The target is a DNA-binding MarR family transcriptional regulator from Actinomycetes.

Target sequence: MRQSPVDHPRVPPMPAPTTSRTGMLLLTAGRLVREEIDHALEAQGLSLRHLSALGHLSREPGLSYSALARRAGVTAQSMQATVRQLEKSGSVTRESPVGRGRTAELRVTAHGRETLSELDGVLRAAEEPLLEGLSQDERAALAKGLRQVLLNGWRSRHPESSSAPPGAAAMPE

Starting minibinder sequence: MPDSFLDEARRRLADARESNASREALEKQFNELFSVYFFYFAPADDDDDDDEEASELRDALARVSAEFLEEIQRR

Modelled complex:
Amino acid sequence: MRQSPVDHPRVPPMPAPTTSRTGMLLLTAGRLVREEIDHALEAQGLSLRHLSALGHLSREPGLSYSALARRAGVTAQSMQATVRQLEKSGSVTRESPVGRGRTAELRVTAHGRETLSELDGVLRAAEEPLLEGLSQDERAALAKGLRQVLLNGWRSRHPESSSAPPGAAAMPE
Amino acid sequence: MPDSFLDEARRRLADARESNASREALEKQFNELFSVYFFYFAPADDDDDDDEEASELRDALARVSAEFLEEIQRR
């Protein structure tokens, strides 16, 4: 057991963070990217919620309000407000099945698909100022590191499933 | 139909496995896949009240995405 703390008191420097705080940097950088995305969308009267609804509905046409809300992970009331705004802008339309029940089927219009196609540009514009000053090699290394972080996070949720074959035995019967 | 959405993700993974593409080409393909699934992984304004069906879809897409990243690591 080693105990010689009193050789003579040095004023220790303020302890440098002993960790690189990579997790705190990731959290803060993600918040900054989100803020840039929100600002860009807000200038066009849009939000990520609008684009999320359009994206889900574009891939699954004909959903009801409640089904769309479940896909997006929000309340039905919140989704109803979002869809109402999208209808007003002409991005979503509502259609009834032939002759029968009153459950409307939601569909994305051509205008809505165009709005959704702008998302990639919004994401690129949001990140570019934050990446300024990084070389192409540094940007590639950052992306590679972030992909590893994503992989580690997704594995930690499912530690046993690293090599399950696609669909062959997905359902035990 | 949720099946066609998940089936597309699985098809992209299968294509990547069969292509013998370089690591750089697979990274480009992964970026395209991630853009398609942005809405399932990106934070929303509000993430309470998730239901079981939506959670299962996110889990399945996360597995496909993780397998794609594992394929990249093998190259």
């Amino acid at each position: 057991m080693r105990q010689s703390p009193v050789d003579h008191p040095r004023v220790p420097p303020m302890p440098a963070p002993t960790t690189s705080r990579t997790g705190m940097l990731l959290l803060t950088a993600g918040r900054l990217v989100r803020e840039e995305i929100d600002h860009a969308l807000e200038a066009q009267g849009l939000s990520l919620r609008h684009l999320s609804a359009l994206g889900h509905l574009s891939r699954e046409p004909g959903l009801s309000y409640s089904a769309l809300a479940r896909r997006a992970g929000v309340t039905a009331q919140s989704m109803q407000a979002t869809v109402r705004q999208l209808e007003k802008s002409g991005s979503v339309t509502r259609e009834s099945p032939v002759g029968r029940g009153r459950t409307a089927e939601l569909r994305v219009t051509a205008h809505g698909r165009e709005t959704l196609s702008e998302l990639d540009g919004v994401l690129r514009a949001a990140e570019e100022p934050l990446l300024e000053g990084l070389s192409q090699d540094e940007r590639a290394a950052l992306a590679k590191g972030l992909r590893q972080v994503l992989l580690n996070g997704w594995r930690s949720r499912h530690p046993e499933s690293s090599s399950a074959p696609p669909g062959a035995a997905a359902m035990p019967e | 139909m949720p099946d066609s959405f998940l089936d597309e993700a699985r098809r992209r993974l299968a294509d990547a496995r069969e292509s013998n593409a370089s690591r750089e080409a697979l990274e480009k393909q992964f970026n395209e896949l991630f853009s398609v699934y942005f809405f399932y992984f990106a934070p929303a304004d509000d993430d309470d009240d998730d239901d079981e069906e939506a959670s299962e879809l996110r889990d399945a897409l996360a597995r496909v995405s993780a397998e794609f990243l594992e394929e990249i690591q093998r190259r």

All structures and binding outcomes described here are model predictions, not measurements.

The first round edits the binder's third helix with Glu53→Arg, Ala62→Val and Glu67→Arg. Predicted binding is reduced. Position 53 loses its salt bridge to target Arg71 and only grazes target Arg70, plausibly through charge repulsion. Val62 keeps target Trp154 and adds His158, while Arg67 pairs with the target's terminal Glu173. The pose shifts, separating binder Phe41 from target Trp154 and breaking binder Pro43's backbone hydrogen bond to target Arg34. The starting design remains the running best.

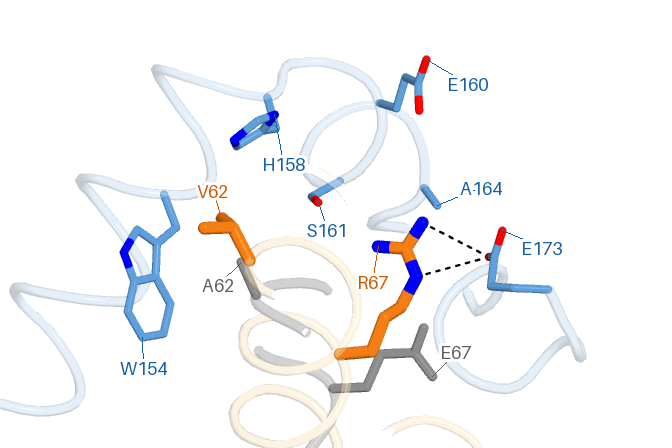
Ala62→Val and Glu67→Arg near target Trp154, His158 and Glu173, with old side chains gray, new ones orange and target residues blue. Only one of the repeated predictions is pictured each time, with dashes for its possible hydrogen bonds; only those that persist from model to model count as bonds in the text.

Round two combines Phe5→Asp in the first helix with Phe39→Asp in the second. The predicted effect is negative, and the model cannot place the binder reliably. Phe5 originally lies against target Arg59, and Phe39 among target Leu51, Ser52, Gly55, Leu116 and Leu119. Trading aromatic surface for charge may be costly, but neither edit is tested separately.

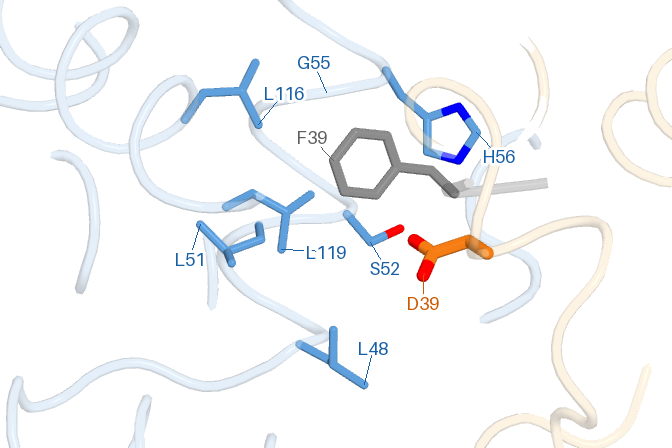
Phe39→Asp, overlaid on the earlier pose, near target Leu51, Leu116 and Leu119.

Round three makes Phe5→Met, Asp45→Asn and Leu69→Phe, for a large predicted loss. Loop residue Asp45 has only marginal contact beforehand, whereas Leu69, in the third helix, fits against target Arg147, Leu151 and Trp154. A rigid ring might crowd that site, or methionine might serve target Arg59 less well. With no dependable pose, the cause stays open.

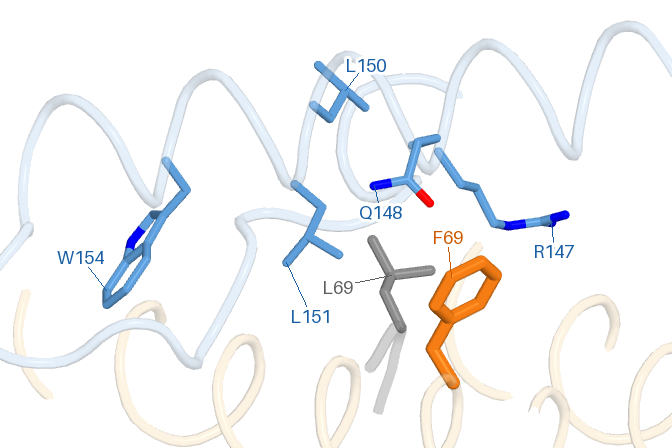
Leu69→Phe beside target Arg147, Leu151 and Trp154.

With Phe39→Asp and Ala66→Ile, the round-four variant is less likely to bind, by the model. Its placement is again uncertain. Besides removing the ring from the target's leucine patch, it puts a branched side chain where third-helix Ala66 lies close to target Trp154. Either could contribute.

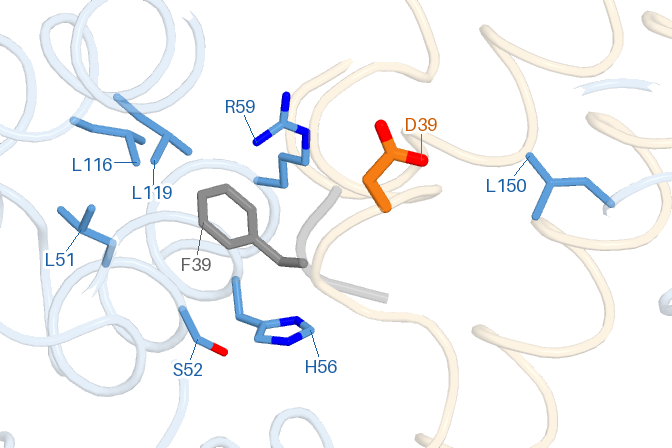
Phe39→Asp, superimposed on the earlier pose, with target Leu51, Leu116, Leu119 and Leu150.

Round five joins Phe39→Asp to the third-helix edits Ser65→Leu and Gln73→Arg. The result is a predicted loss, with no trustworthy pose to explain it. In the running best, still the starting design, Ser65 touches target Trp154 and Gln73 hydrogen-bonds to target Gln148. Arginine adds positive charge to an already basic neighborhood, though the shared Phe39→Asp edit is also suspect.

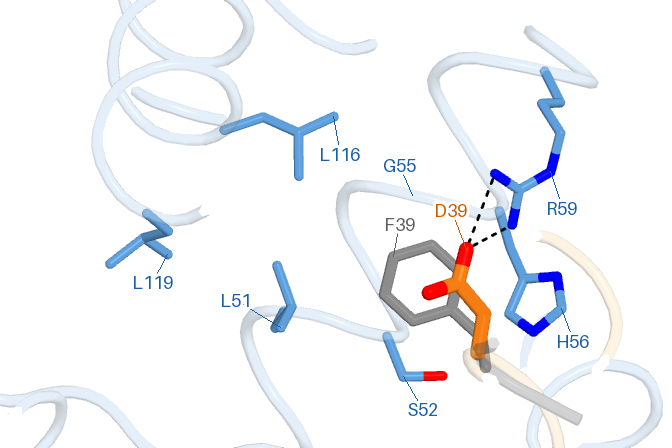
Phe39→Asp among target Leu51, Ser52, Leu116 and Leu119.

Round six introduces Val36→Ile in the second helix, Asp46→Gln in the following loop and Ala62→Glu. Predicted binding is improved. Glu62 retains alanine's contact with target Trp154 and adds a salt bridge to Arg157 and a hydrogen bond to His158. This is the likeliest benefit, though it is not isolated. Position 36 loses its backbone hydrogen bond to target Arg59, and Gln46 merely brushes target Arg49 and Val74. As the pose shifts, binder Phe39 reaches target Leu123. All three edits enter the running best.

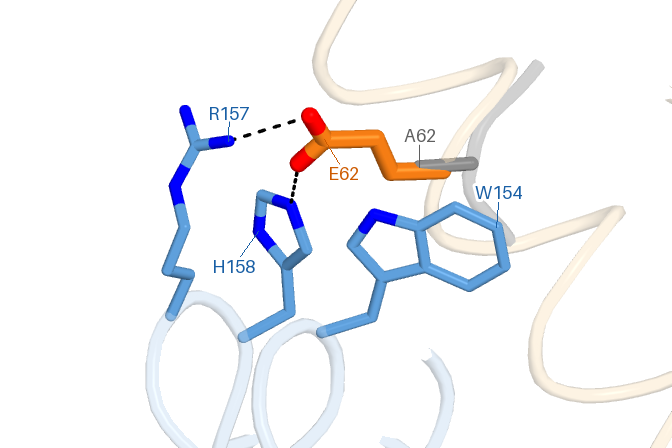
Ala62→Glu with target Trp154, Arg157 and His158.

Pro43→Ala, alone in round seven, gives a predicted gain and is carried forward. This loop proline no longer has a steady contact in the running best, whereas alanine touches target Ala72. The binder also repositions, pairing its Glu8 with target Arg59 and bringing its Tyr37 onto target Trp154, while some other contacts lapse. Releasing proline's backbone constraint may let the loop settle more favorably.

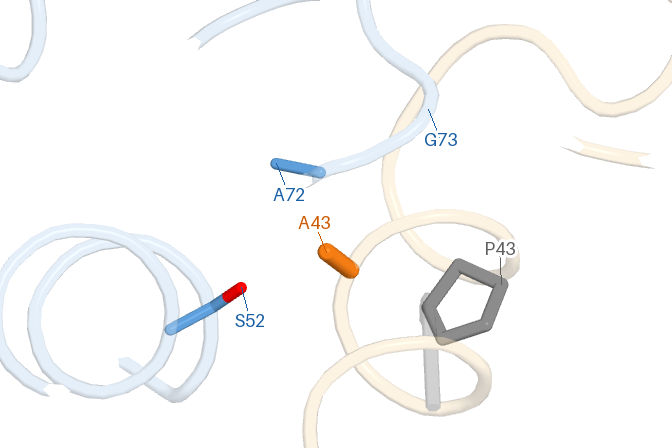
Pro43→Ala near target Ser52, Ala72 and Gly73.

Round eight pairs Glu52→Gly in the loop with Ser65→Leu. The predicted effect is positive, and both join the running best. Position 52 has no lasting target contact in either form. Leu65 meets target Trp154 as serine does, but offers the ring more nonpolar surface. In the adjusted pose, binder Tyr40 gains a backbone hydrogen bond to target Ser52 and binder Ile36 rests on target Arg59, while the Glu8 salt bridge disappears. Better packing or a freer loop could be responsible; Leu65 does not rescue the round-five combination.

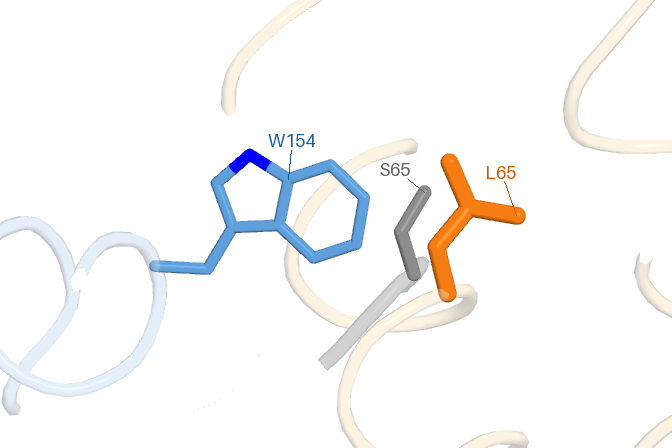
Ser65→Leu against target Trp154.

Round nine applies Ala43→Val, Glu53→Leu and Glu62→Leu. Predicted binding is greatly reduced. Position 43 moves from target Arg49, its current partner, to Leu48. Leu53 still touches target Arg70 but forfeits the salt bridges to Arg70 and Arg71. Leu62 keeps target Trp154 but loses the polar links to Arg157 and His158. Removing both acids from a basic surface probably matters, although their shares cannot be separated. The edits are dropped.

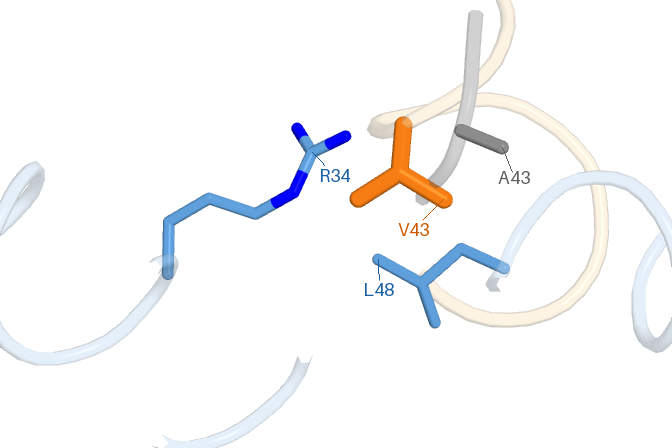
Ala43→Val near target Arg34 and Leu48, with the old binder overlaid on the new pose.

Round ten tests Ala66→Tyr alone and yields a predicted loss. Tyrosine extends alanine's contact with target Trp154 to Leu151 and Arg155, so the wider contact does not explain the outcome. One inference, consistent with the isoleucine variant, is that a small residue lets the helix sit better against the tryptophan. Ala66 stays.

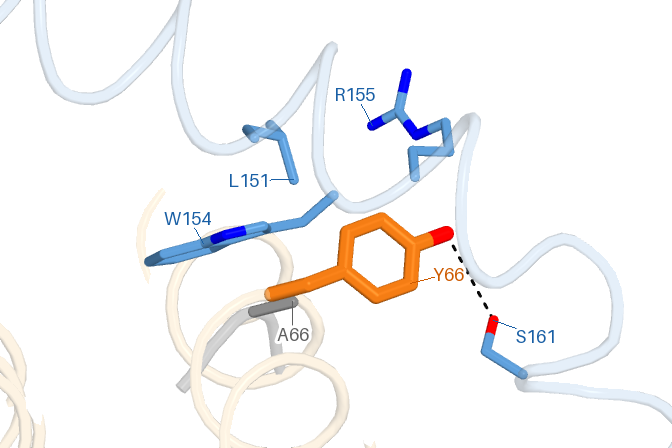
Ala66→Tyr beside target Leu151, Trp154 and Arg155.

After Pro2→Ala and Tyr40→Phe in round eleven, predicted binding is essentially unchanged. Position 2, near the binder's N-terminus, stays off the target. In the second helix, Phe40 reproduces tyrosine's packing against target Gly55, His56 and Arg59 and its backbone hydrogen bonds to Ser52 and His56. The hydroxyl therefore appears dispensable. The running best is retained.

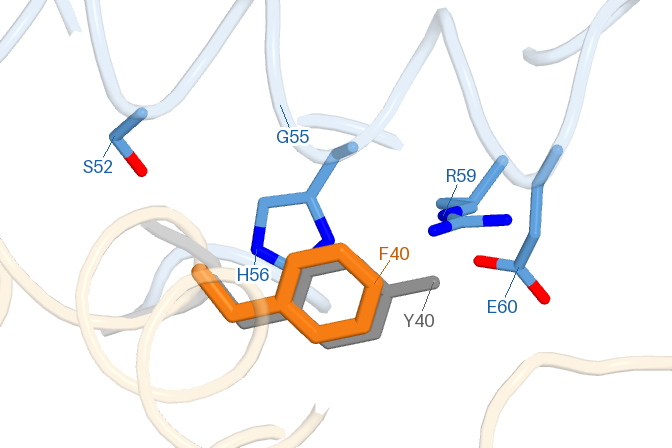
Tyr40→Phe with target Ser52, Gly55, His56 and Arg59.

Round twelve combines Phe39→Asp, Asp51→Gly and Glu53→Pro. The predicted effect is about neutral. Asp39 keeps the backbone hydrogen bond to target Ser52 but exchanges Leu116 and Leu123 for Leu51. Loop residue 51 and position 53 surrender their salt bridges to the target's Arg70–Arg71 patch and only skim the region around Thr75. A shifted pose may compensate: binder Asp3 now pairs with target Arg71, and binder Pro2 and Ser4 make backbone hydrogen bonds to target Arg71 and Glu60, respectively. Phe39 and these two acids are thus not indispensable in every setting, but the edits are not kept.

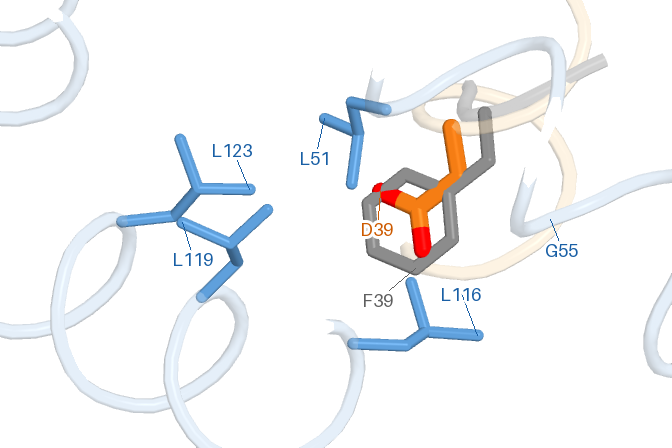
Phe39→Asp near target Leu51, Leu116, Leu119 and Leu123.

Round thirteen makes Tyr40→Phe with Arg58→Glu and Arg63→His in the third helix. By the model, this variant is less likely to bind. Glu58 removes a like-charge approach to target Arg157 but hardly engages it, and His63 loses arginine's contact with target His158. Phe40 now retains only its packing against target His56. Because Phe40 is tolerated in round eleven, the other edits or the combination are the likelier cause. None is adopted.

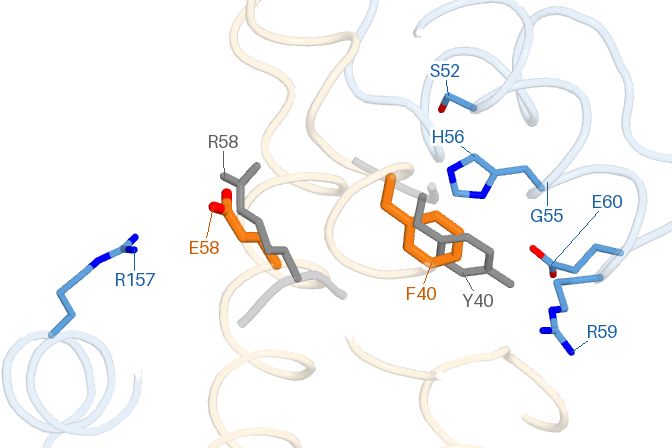
Tyr40→Phe and Arg58→Glu with target Ser52, His56, Arg59 and Arg157.

Arg63→Ile, in round fourteen, leaves predicted binding about the same. Isoleucine preserves the contact with target His158 and also reaches Ser161. This suggests that packing matters more here than positive charge. The running best keeps Arg63.

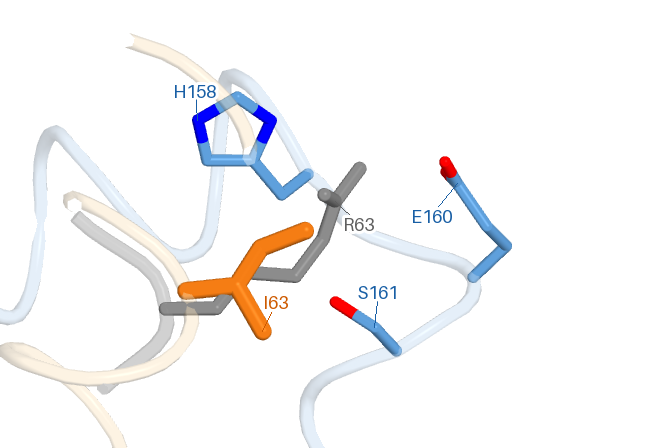
Arg63→Ile near target His158, Glu160 and Ser161.

Round fifteen makes Phe34→Trp in the second helix, and predicted binding is reduced. Phenylalanine nestles against target Leu150 and Trp154, whereas tryptophan holds no consistent contact. The larger ring system probably does not fit this space, and the edit is discarded.

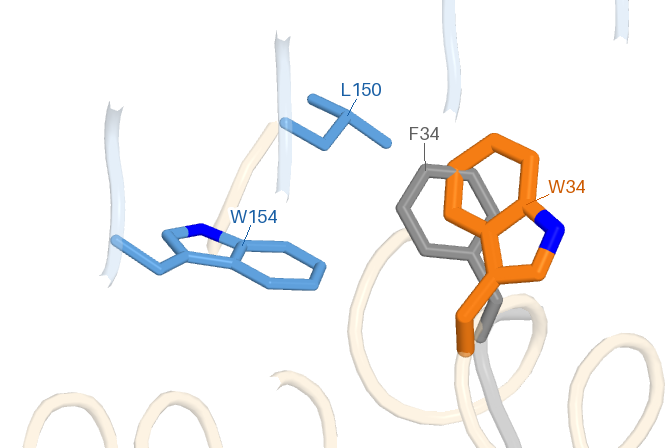
Phe34→Trp beside target Leu150 and Trp154.

The overall best is the round-eight design, carrying Val36→Ile, Pro43→Ala, Asp46→Gln, Glu52→Gly, Ala62→Glu and Ser65→Leu. It shows a large predicted gain over the start, and the model is confident in its interface.

Final sequence: MPDSFLDEARRRLADARESNASREALEKQFNELFSIYFFYFAAADQDDDDDGEASELRDALERVLAEFLEEIQRR

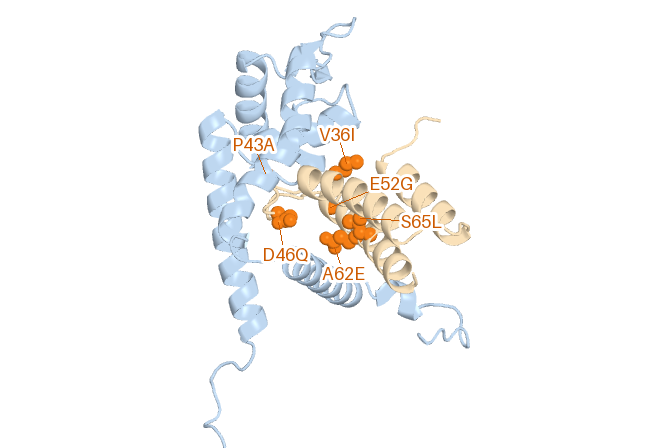
The final complex, with the target pale blue, the binder pale orange and side chains that differ from the start as orange spheres.

The predictions favor a closely fitted, largely nonpolar surface around target Trp154, supplied by binder Phe30, Phe34, Tyr37, Leu65, Ala66 and Leu69. Extra bulk at binder positions 34 and 66 is best avoided. A second patch uses binder Phe39 against target Leu116 and Leu123, and either tyrosine or phenylalanine at binder position 40 against target His56 and Arg59. In the loop, alanine is preferred to proline at binder position 43.

Around these patches, the predictions favor acids facing the target's arginines: binder Glu62 at Arg157, Asp51 and Glu53 at the Arg70–Arg71 pair, Glu27 at Arg147 and Glu70 at Arg155. The last two are never edited, and most evidence for the others comes from combined edits. Binder position 63 accepts arginine or isoleucine against target His158. Stripping the acids at 53 and 62 together is risky, as is removing the ring at 39, which is tolerated only where a shifted pose supplies other contacts.